# Shaping a nanobody against endoribonuclease YbeY

The target is endoribonuclease YbeY from Betaproteobacteria.

Target sequence: MSFVTRWSAALWMLMNVIPASKLEISLQRGPGIARWPIATGRLRRWVRLALEDEPARLNLRLVGSEEARQLNRQWRQADKATNVLTFAYREQPPWDADIVFCLPVIEAECQRAELPIERHMAHLLIHGVLHARGMDHELASMAAVMEAREVALMSRLRMPDPYKAMDAGA

Starting nanobody, numbered sequentially rather than by an antibody scheme: QVQLVESGGGLVQAGGSLRLSCAASGFTFSGLMEAWYRQAPGKEREWVAAILSFLGDTKYADSVKGRFTISRDNAKNTVYLQMNSLKPEDTAVYYCYVQGSRRYWGQGTQVTVSA

Backbone model:
Amino acid sequence: MSFVTRWSAALWMLMNVIPASKLEISLQRGPGIARWPIATGRLRRWVRLALEDEPARLNLRLVGSEEARQLNRQWRQADKATNVLTFAYREQPPWDADIVFCLPVIEAECQRAELPIERHMAHLLIHGVLHARGMDHELASMAAVMEAREVALMSRLRMPDPYKAMDAGA
Amino acid sequence: QVQLVESGGGLVQAGGSLRLSCAASGFTFSGLMEAWYRQAPGKEREWVAAILSFLGDTKYADSVKGRFTISRDNAKNTVYLQMNSLKPEDTAVYYCYVQGSRRYWGQGTQVTVSA
């Protein structure tokens, strides 16, 4: 390691120590959103679970339909909202990301599938955190790995397999 | 064909300034995220700055806050990195990055800061 990166090495050492103080979670709400649908203490516990004790700085933002549609249009070149987007800034711990949730889309999905908001939010939050950790699901083989990890983490919350709950009411 | 082309790199004395440009061709910036990353020899690539147009925010790595400014000129389809008070530690290849429907990287431009 060269002397020109000495301050970076010191920062890396501090950020590679995994104390509780190295986890920063910011919760934000876009226009027209009165509150998170899940108690913030529970959201923070779910984030910690999904990070599997890795250090991170995560900003979670809950947005309405207009904001989410604009993101989906710009991201996928399609005029429909998406339920969660992750903007990951780091390729290794400590992680740094923004995770954006579209509340109206999530609520509509819950209503359509008769799915409790708590279970759906837990799944989407785990999904977003795994993306912040660099996991990807664009290839079929990678999708299976990521989904298996999501199922395992949901099980630790004593919640059913999210990929089966929409089919059979388990 | 989609391309991101960085320019404006070079040799500069410590304390000096440099402006990097990233011009997009084959697409218009999506407005989701445009960013700069850098990689010094023998080091892992690190994030430097980003524009999150959706949030109306700019973000900076702690090592460059107050010295670097990211901006975008939509008319020129170009993203800039203004680098002031440069230090030898800023020596790296600087890469333009765009996150939209796909992820795009430029080829990089060398910045060298002499003591």

Every structure and effect on binding described here is a computed estimate, not a measurement.

## The CDR2 loop

Problem: Would Leu55→Val likely compromise the binder's hold on the target?

Solution: Unlikely; the hold is predicted to tighten. Binder Leu55 in CDR2 rests against target Arg61, whereas the shorter valine only grazes Arg61 and Glu67. These lighter contacts do not explain the gain. This design becomes the template, the running best on which new edits are made.

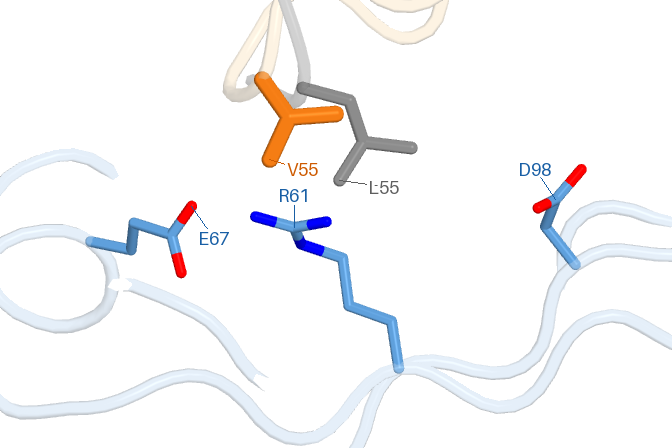
Leu55→Val, with the old side chain in gray, the new one in orange, and target Arg61, Glu67 and Asp98 in blue. These views use one predicted model apiece and draw its polar contacts as dashes; the description keeps to bonds found in a majority of the models.

Problem: Does the Leu52→Asn design gain or lose affinity for the target?

Solution: It gains predicted affinity. Leucine at this CDR2 position lies against target Phe87 and Asp98. Asparagine keeps the Phe87 contact and hydrogen bonds to target Tyr89 and Asp98, so an amide may suit this partly polar patch better than a hydrocarbon does. The binder also shifts: its Val55 meets target Asp98, while its Leu32 and Phe54 give up some packing. Asn52 joins the template.

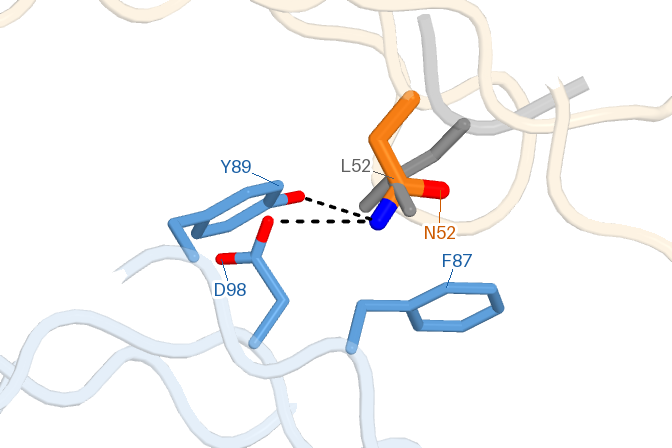
Leu52→Asn beside target Phe87, Tyr89 and Asp98.

## Contacts across the three loops

Problem: If Ser30→Glu were made, would you call the result a stronger or weaker binder?

Solution: Neither; predicted binding is comparable to before. Both residues at this CDR1 position merely brush target Gln74, and the added charge appears to find no partner. The template keeps serine.

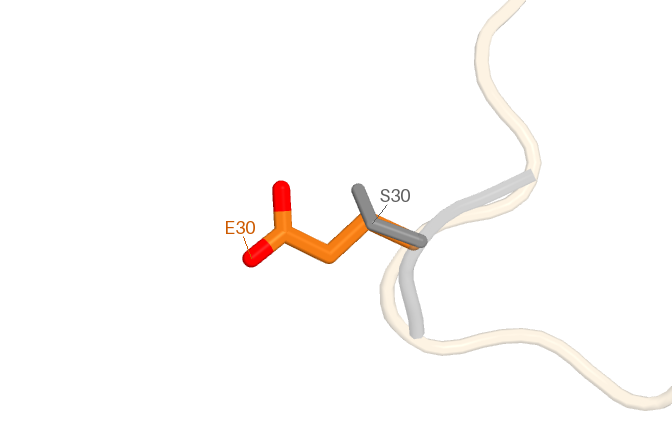
Ser30→Glu, with no target residue near enough to be drawn.

Problem: Is binding preserved, improved or reduced following Ser101→His?

Solution: Greatly reduced, according to the prediction. Binder Ser101 in CDR3 skims target Gln74 and Trp75, while histidine settles against target Ala78 instead. The ring may be too bulky to sit where serine does. The edit is dropped.

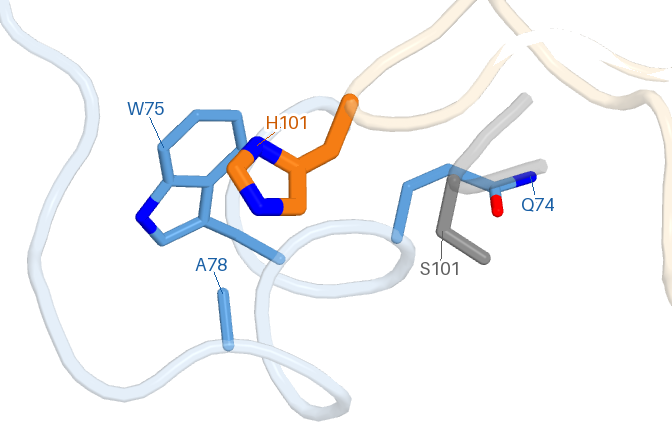
Ser101→His with target Gln74, Trp75 and Ala78.

Problem: Does Lys59→Gln make this nanobody a weaker binder?

Solution: Yes, it is predicted to be far weaker. Binder Lys59 in CDR2 lies along target Tyr89 and forms salt bridges with Asp96 and Asp98, despite the target's positive Arg57 nearby. With neutral glutamine, no reliable binding arrangement emerges, which suggests that the charge pairing matters. Lysine stays.

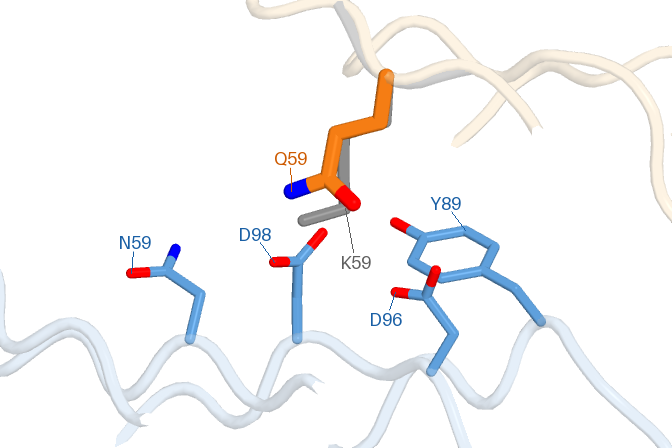
Lys59→Gln laid onto the template's pose, with target Asn59, Tyr89, Asp96 and Asp98.

Problem: Would Gly100→Leu likely compromise the binder's hold?

Solution: Yes, the predicted hold suffers severely. Binder Gly100 in CDR3 sits just within reach of target Trp75, and the leucine design cannot be placed on the target with confidence. A large side chain may crowd this spot or distort the loop. The template is unchanged.

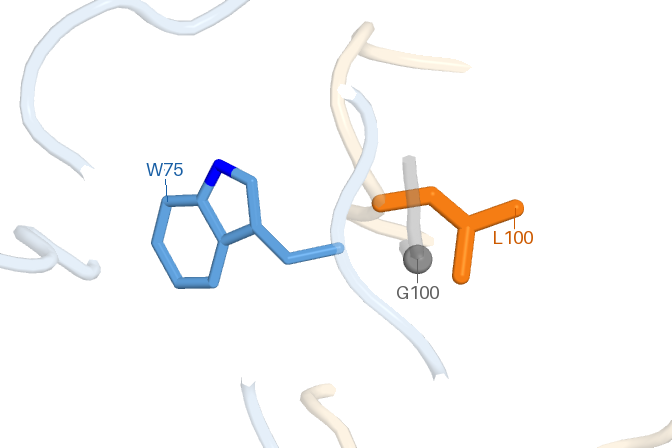
Gly100→Leu next to target Trp75.

Problem: Does the Met33→Ile design gain or lose affinity?

Solution: It loses a great deal of predicted affinity. Binder Met33 in CDR1 nestles against target Phe87 and Tyr89, while isoleucine leaves the docking uncertain. Both are hydrophobic, so shape is the likelier issue: flexible methionine can follow aromatic surfaces that a branched side chain may not. Methionine is retained.

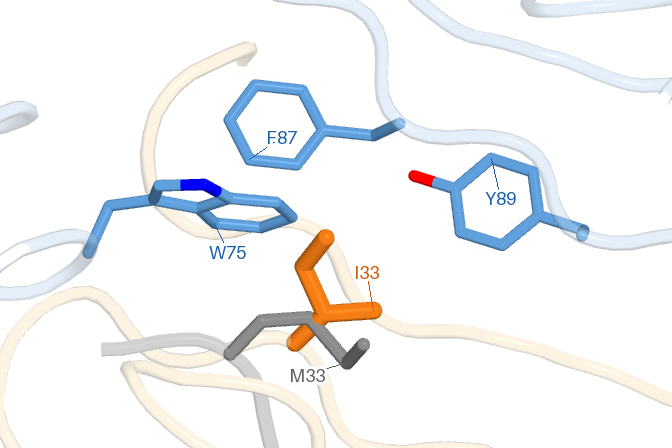
Met33→Ile among target Trp75, Phe87 and Tyr89.

Problem: If Arg103→Ala were made, would the binder be stronger or weaker?

Solution: Much weaker, as modelled. Binder Arg103 in CDR3 forms a salt bridge with target Glu138. Alanine has neither the reach nor the charge for it and yields no convincing complex, so the bridge probably helps anchor the loop. The template keeps arginine.

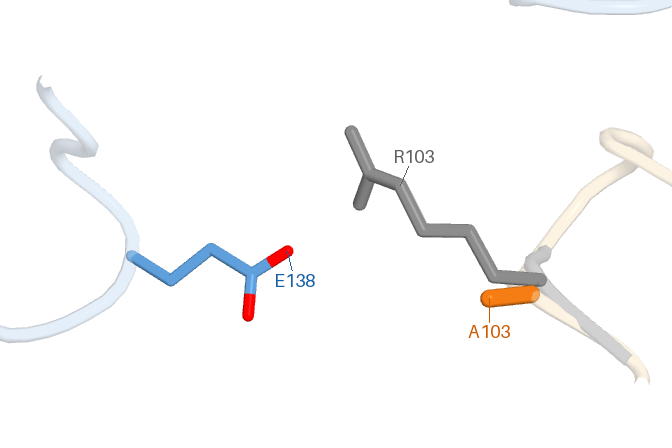
Arg103→Ala laid onto the template's pose, with target Glu138.

Problem: Is binding preserved, improved or reduced following Lys59→Tyr?

Solution: Predicted binding is sharply reduced, and no dependable pose is found. Tyrosine could in principle pack against target Tyr89, but it cannot replace lysine's salt bridges to Asp96 and Asp98. Together with the glutamine result, this points to a need for positive charge. The edit is discarded.

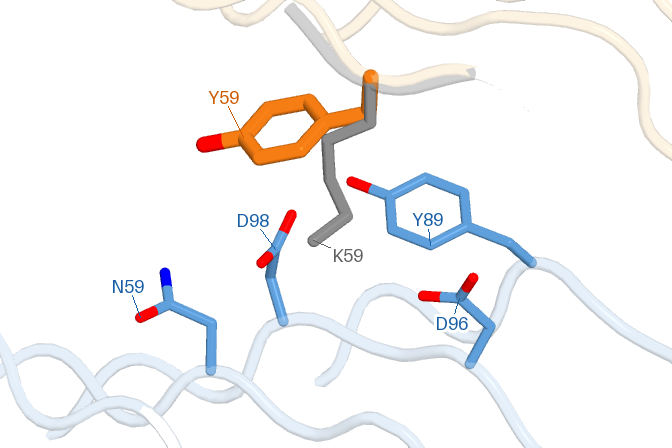
Lys59→Tyr laid onto the template's pose, with target Asn59, Tyr89, Asp96 and Asp98.

## In and around CDR2

Problem: Does Asp57→His make this nanobody a weaker binder?

Solution: No, it is predicted to be a stronger one. Binder Asp57 in CDR2 has no consistent partner, whereas histidine leans on target Asn59. The new contact may help, as may removing a negative charge near target Asp98. His57 enters the template.

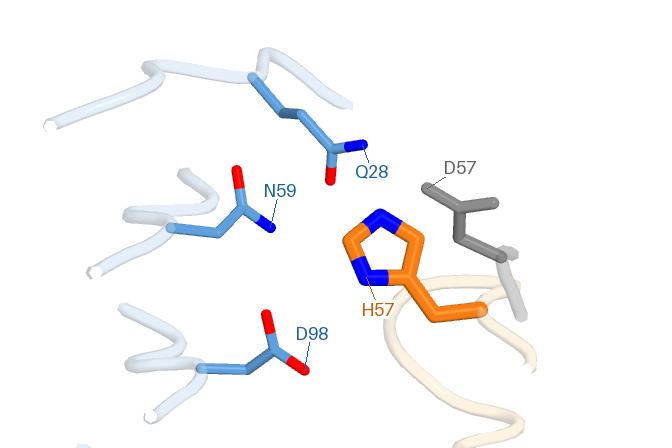
Asp57→His with target Gln28, Asn59 and Asp98.

Problem: Would Leu32→Ile/Phe54→Tyr/Lys59→Arg likely compromise the binder's hold?

Solution: Yes, the hold is expected to loosen. In CDR1, Ile32 loses leucine's contact with target Trp75. In CDR2, Tyr54 preserves the packing against target Leu71, Trp75 and Phe87 and adds a hydrogen bond to Trp75. Binder Arg59 keeps lysine's contacts, adding a salt bridge to target Asp98 and hydrogen bonds to the backbone of Arg57 and Ala97. The loss at position 32 may outweigh these additions, but no single edit can be blamed. None is carried forward.

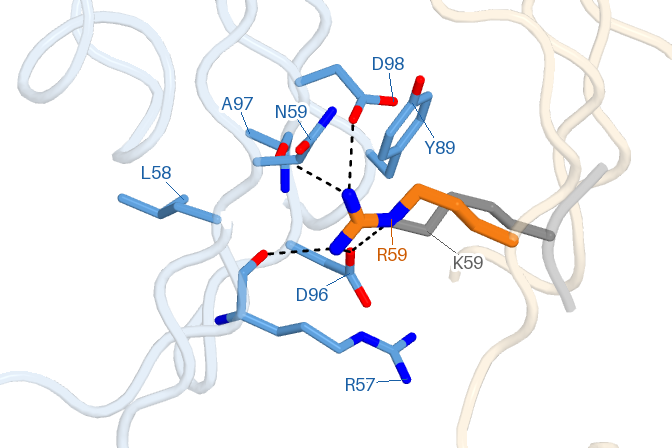
The Lys59→Arg edit, with target residues including Arg57, Tyr89, Asp96, Ala97 and Asp98.

Problem: Does the Asn52→Tyr design gain or lose affinity?

Solution: It loses heavily in predicted affinity. In the template, binder Asn52 touches target Phe87 and hydrogen bonds to Tyr89. Tyrosine gives no trustworthy pose, perhaps because its ring cannot fit beside those two. Asparagine stays.

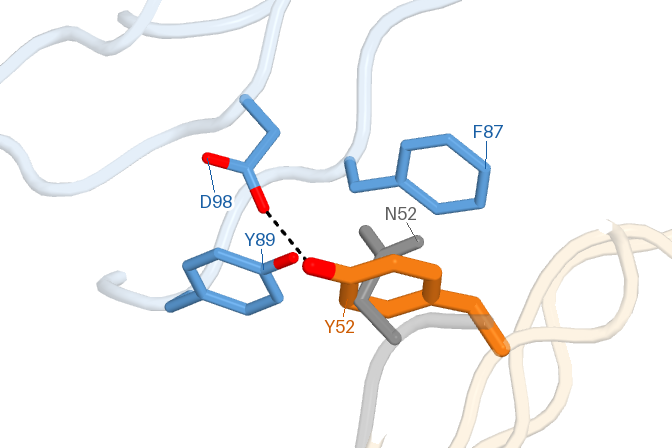
Asn52→Tyr beside target Phe87, Tyr89 and Asp98.

Problem: If Asn52→Ser were made, would you expect a stronger or weaker binder?

Solution: A far weaker one is predicted, again without a well-defined complex. Serine is polar but may be too short to reach target Tyr89 and Phe87 as asparagine does. Avoiding bulk is apparently not enough, and the template stands.

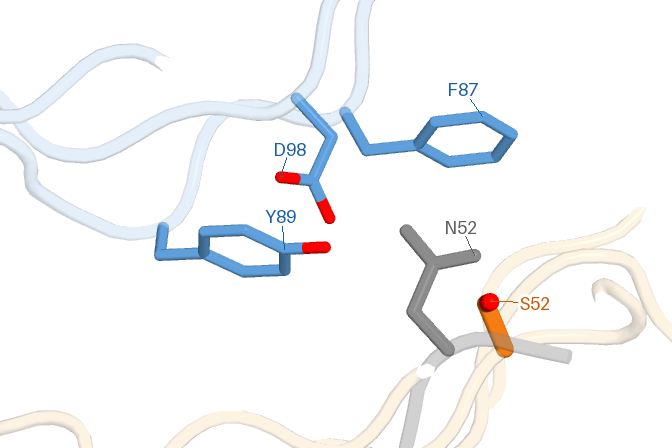
Asn52→Ser beside target Phe87, Tyr89 and Asp98.

Problem: Is binding preserved, improved or reduced following Ser30→Glu/Val55→Leu/Gly100→Ser?

Solution: Improved, in the prediction. In the current template, binder Ser30 and Gly100 make backbone hydrogen bonds to target Gln74 and Trp75 respectively, and their replacements make only glancing contact. The restored Leu55 keeps valine's packing against target Asp98 but not Arg61, while framework Glu44 gains a hydrogen bond to target Gln92.

These contacts do not clearly explain the gain. Glu30 alone was neutral and valine earlier outdid Leu55, but the template has changed since, so Ser100 cannot simply take the credit. All three edits are adopted.

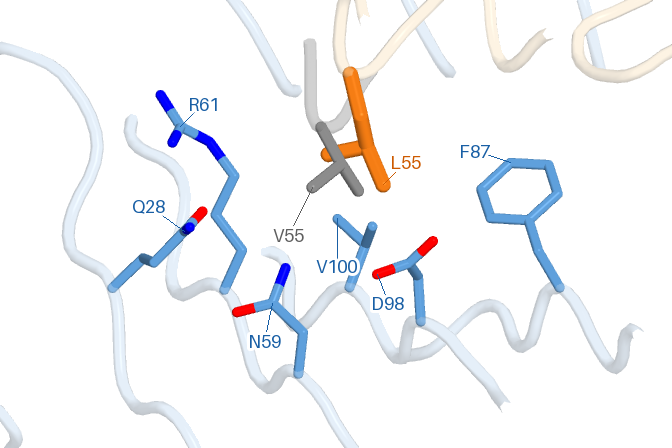
The Val55→Leu edit, with target residues including Arg61, Phe87, Asp98 and Val100.

Problem: Does Asn52→Leu make this nanobody a weaker binder?

Solution: Yes, much weaker by prediction. Leucine still meets target Phe87 but cannot hydrogen bond to Tyr89. Binder Lys59 gains a salt bridge to target Asp98, yet binder His57 loses its hydrogen bond to that residue, and framework Tyr37 and Arg45 lose contacts with target Glu91 and Gln92 respectively. Asn52 may therefore help seat the wider interface, and it is kept.

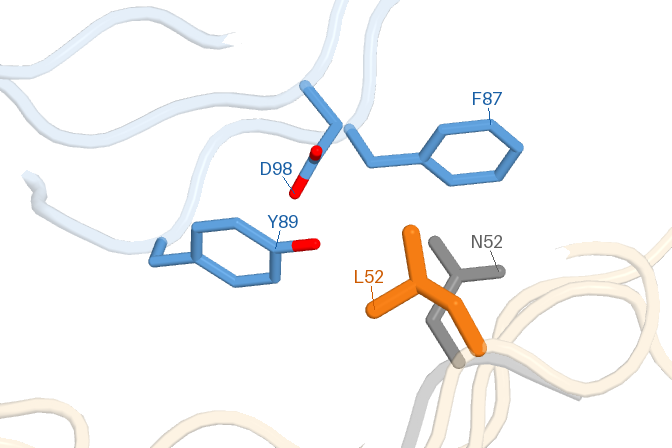
Asn52→Leu beside target Phe87, Tyr89 and Asp98.

## CDR1 and the target helix

Problem: Would Gly31→Ala likely compromise the binder's hold?

Solution: Unlikely; the modelled hold tightens. Neither residue makes a lasting contact with the target, but nearby binder Phe29 now rests on target Gln74. Alanine restricts the backbone more than glycine does, so it may steady CDR1 in a useful shape. Ala31 joins the template.

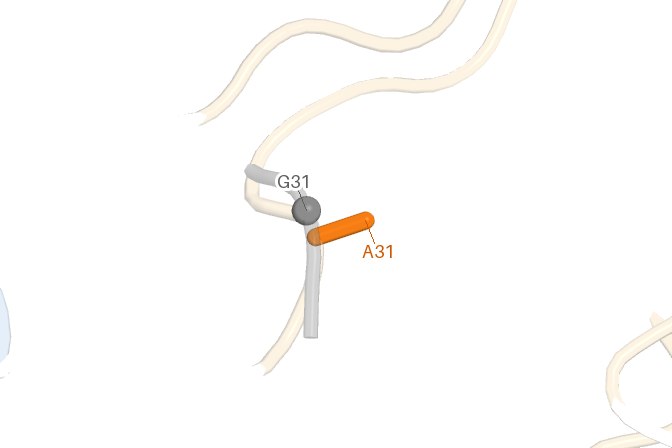
Gly31→Ala, with no target residue near enough to be drawn.

Problem: Does the Leu32→Ser design gain or lose affinity?

Solution: It loses predicted affinity. Binder Leu32 fits among target Leu71, Gln74, Trp75 and Phe87, whereas serine scarcely reaches Gln74 and Phe87. Binder Phe29 and Glu30 also lose contacts with target Gln74. A small polar residue probably leaves this largely hydrophobic patch underfilled. Leucine stays.

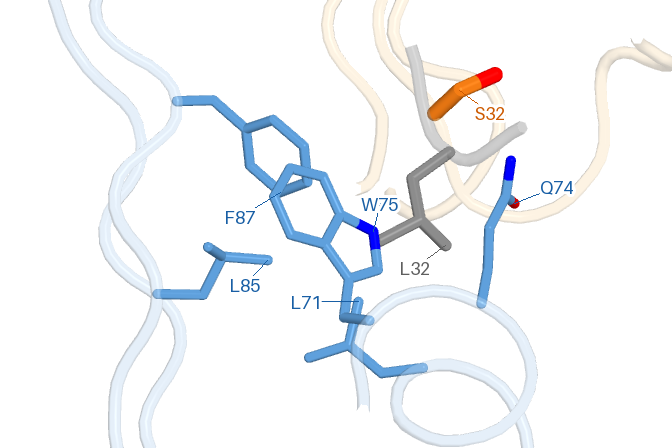
Leu32→Ser with target Leu71, Gln74, Trp75, Leu85 and Phe87.

## The whole interface

The best design carries Ser30→Glu/Gly31→Ala/Leu52→Asn/Asp57→His/Gly100→Ser, with position 55 back at leucine. It is predicted to bind far better than the starting nanobody, and its interface is modelled with confidence.

Final sequence: QVQLVESGGGLVQAGGSLRLSCAASGFTFEALMEAWYRQAPGKEREWVAAINSFLGHTKYADSVKGRFTISRDNAKNTVYLQMNSLKPEDTAVYYCYVQSSRRYWGQGTQVTVSA

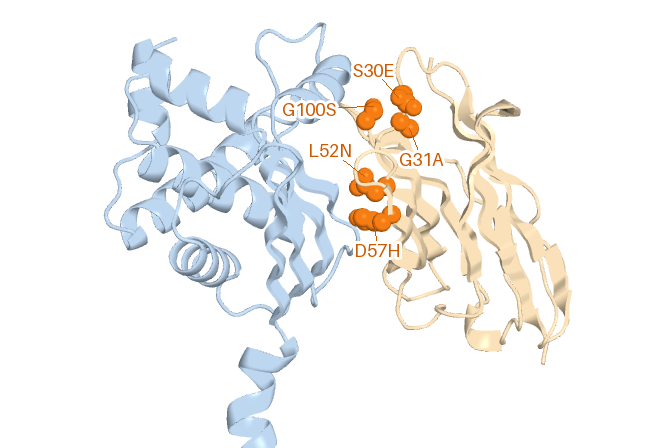
The final complex, with the target in pale blue, the binder in pale orange and side chains that differ from the start as orange spheres.

The predictions favor a binder that covers the target's Leu71, Trp75, Phe87 and Tyr89 with well-fitted hydrophobic side chains: leucine at 32 and methionine at 33, supported by Phe54 and framework Trp47. Beside them, position 52 does best with asparagine, which combines modest size with a hydrogen bond to target Tyr89.

Around this core, they favor complementary charge, with binder Lys59 facing target Asp96 and binder Arg103 facing target Glu138. Histidine is preferred to aspartate at binder position 57, near target Asp98. Small residues suit the loops near the target helix: alanine at 31, glycine or serine at 100, and serine at 101. Binder positions 30 and 55 are more forgiving.

The predictions argue against removing the positive charge at 59 or 103, adding bulk at 100 or 101, shrinking Leu32, swapping Met33 for isoleucine, or replacing Asn52 with a larger, smaller or nonpolar residue.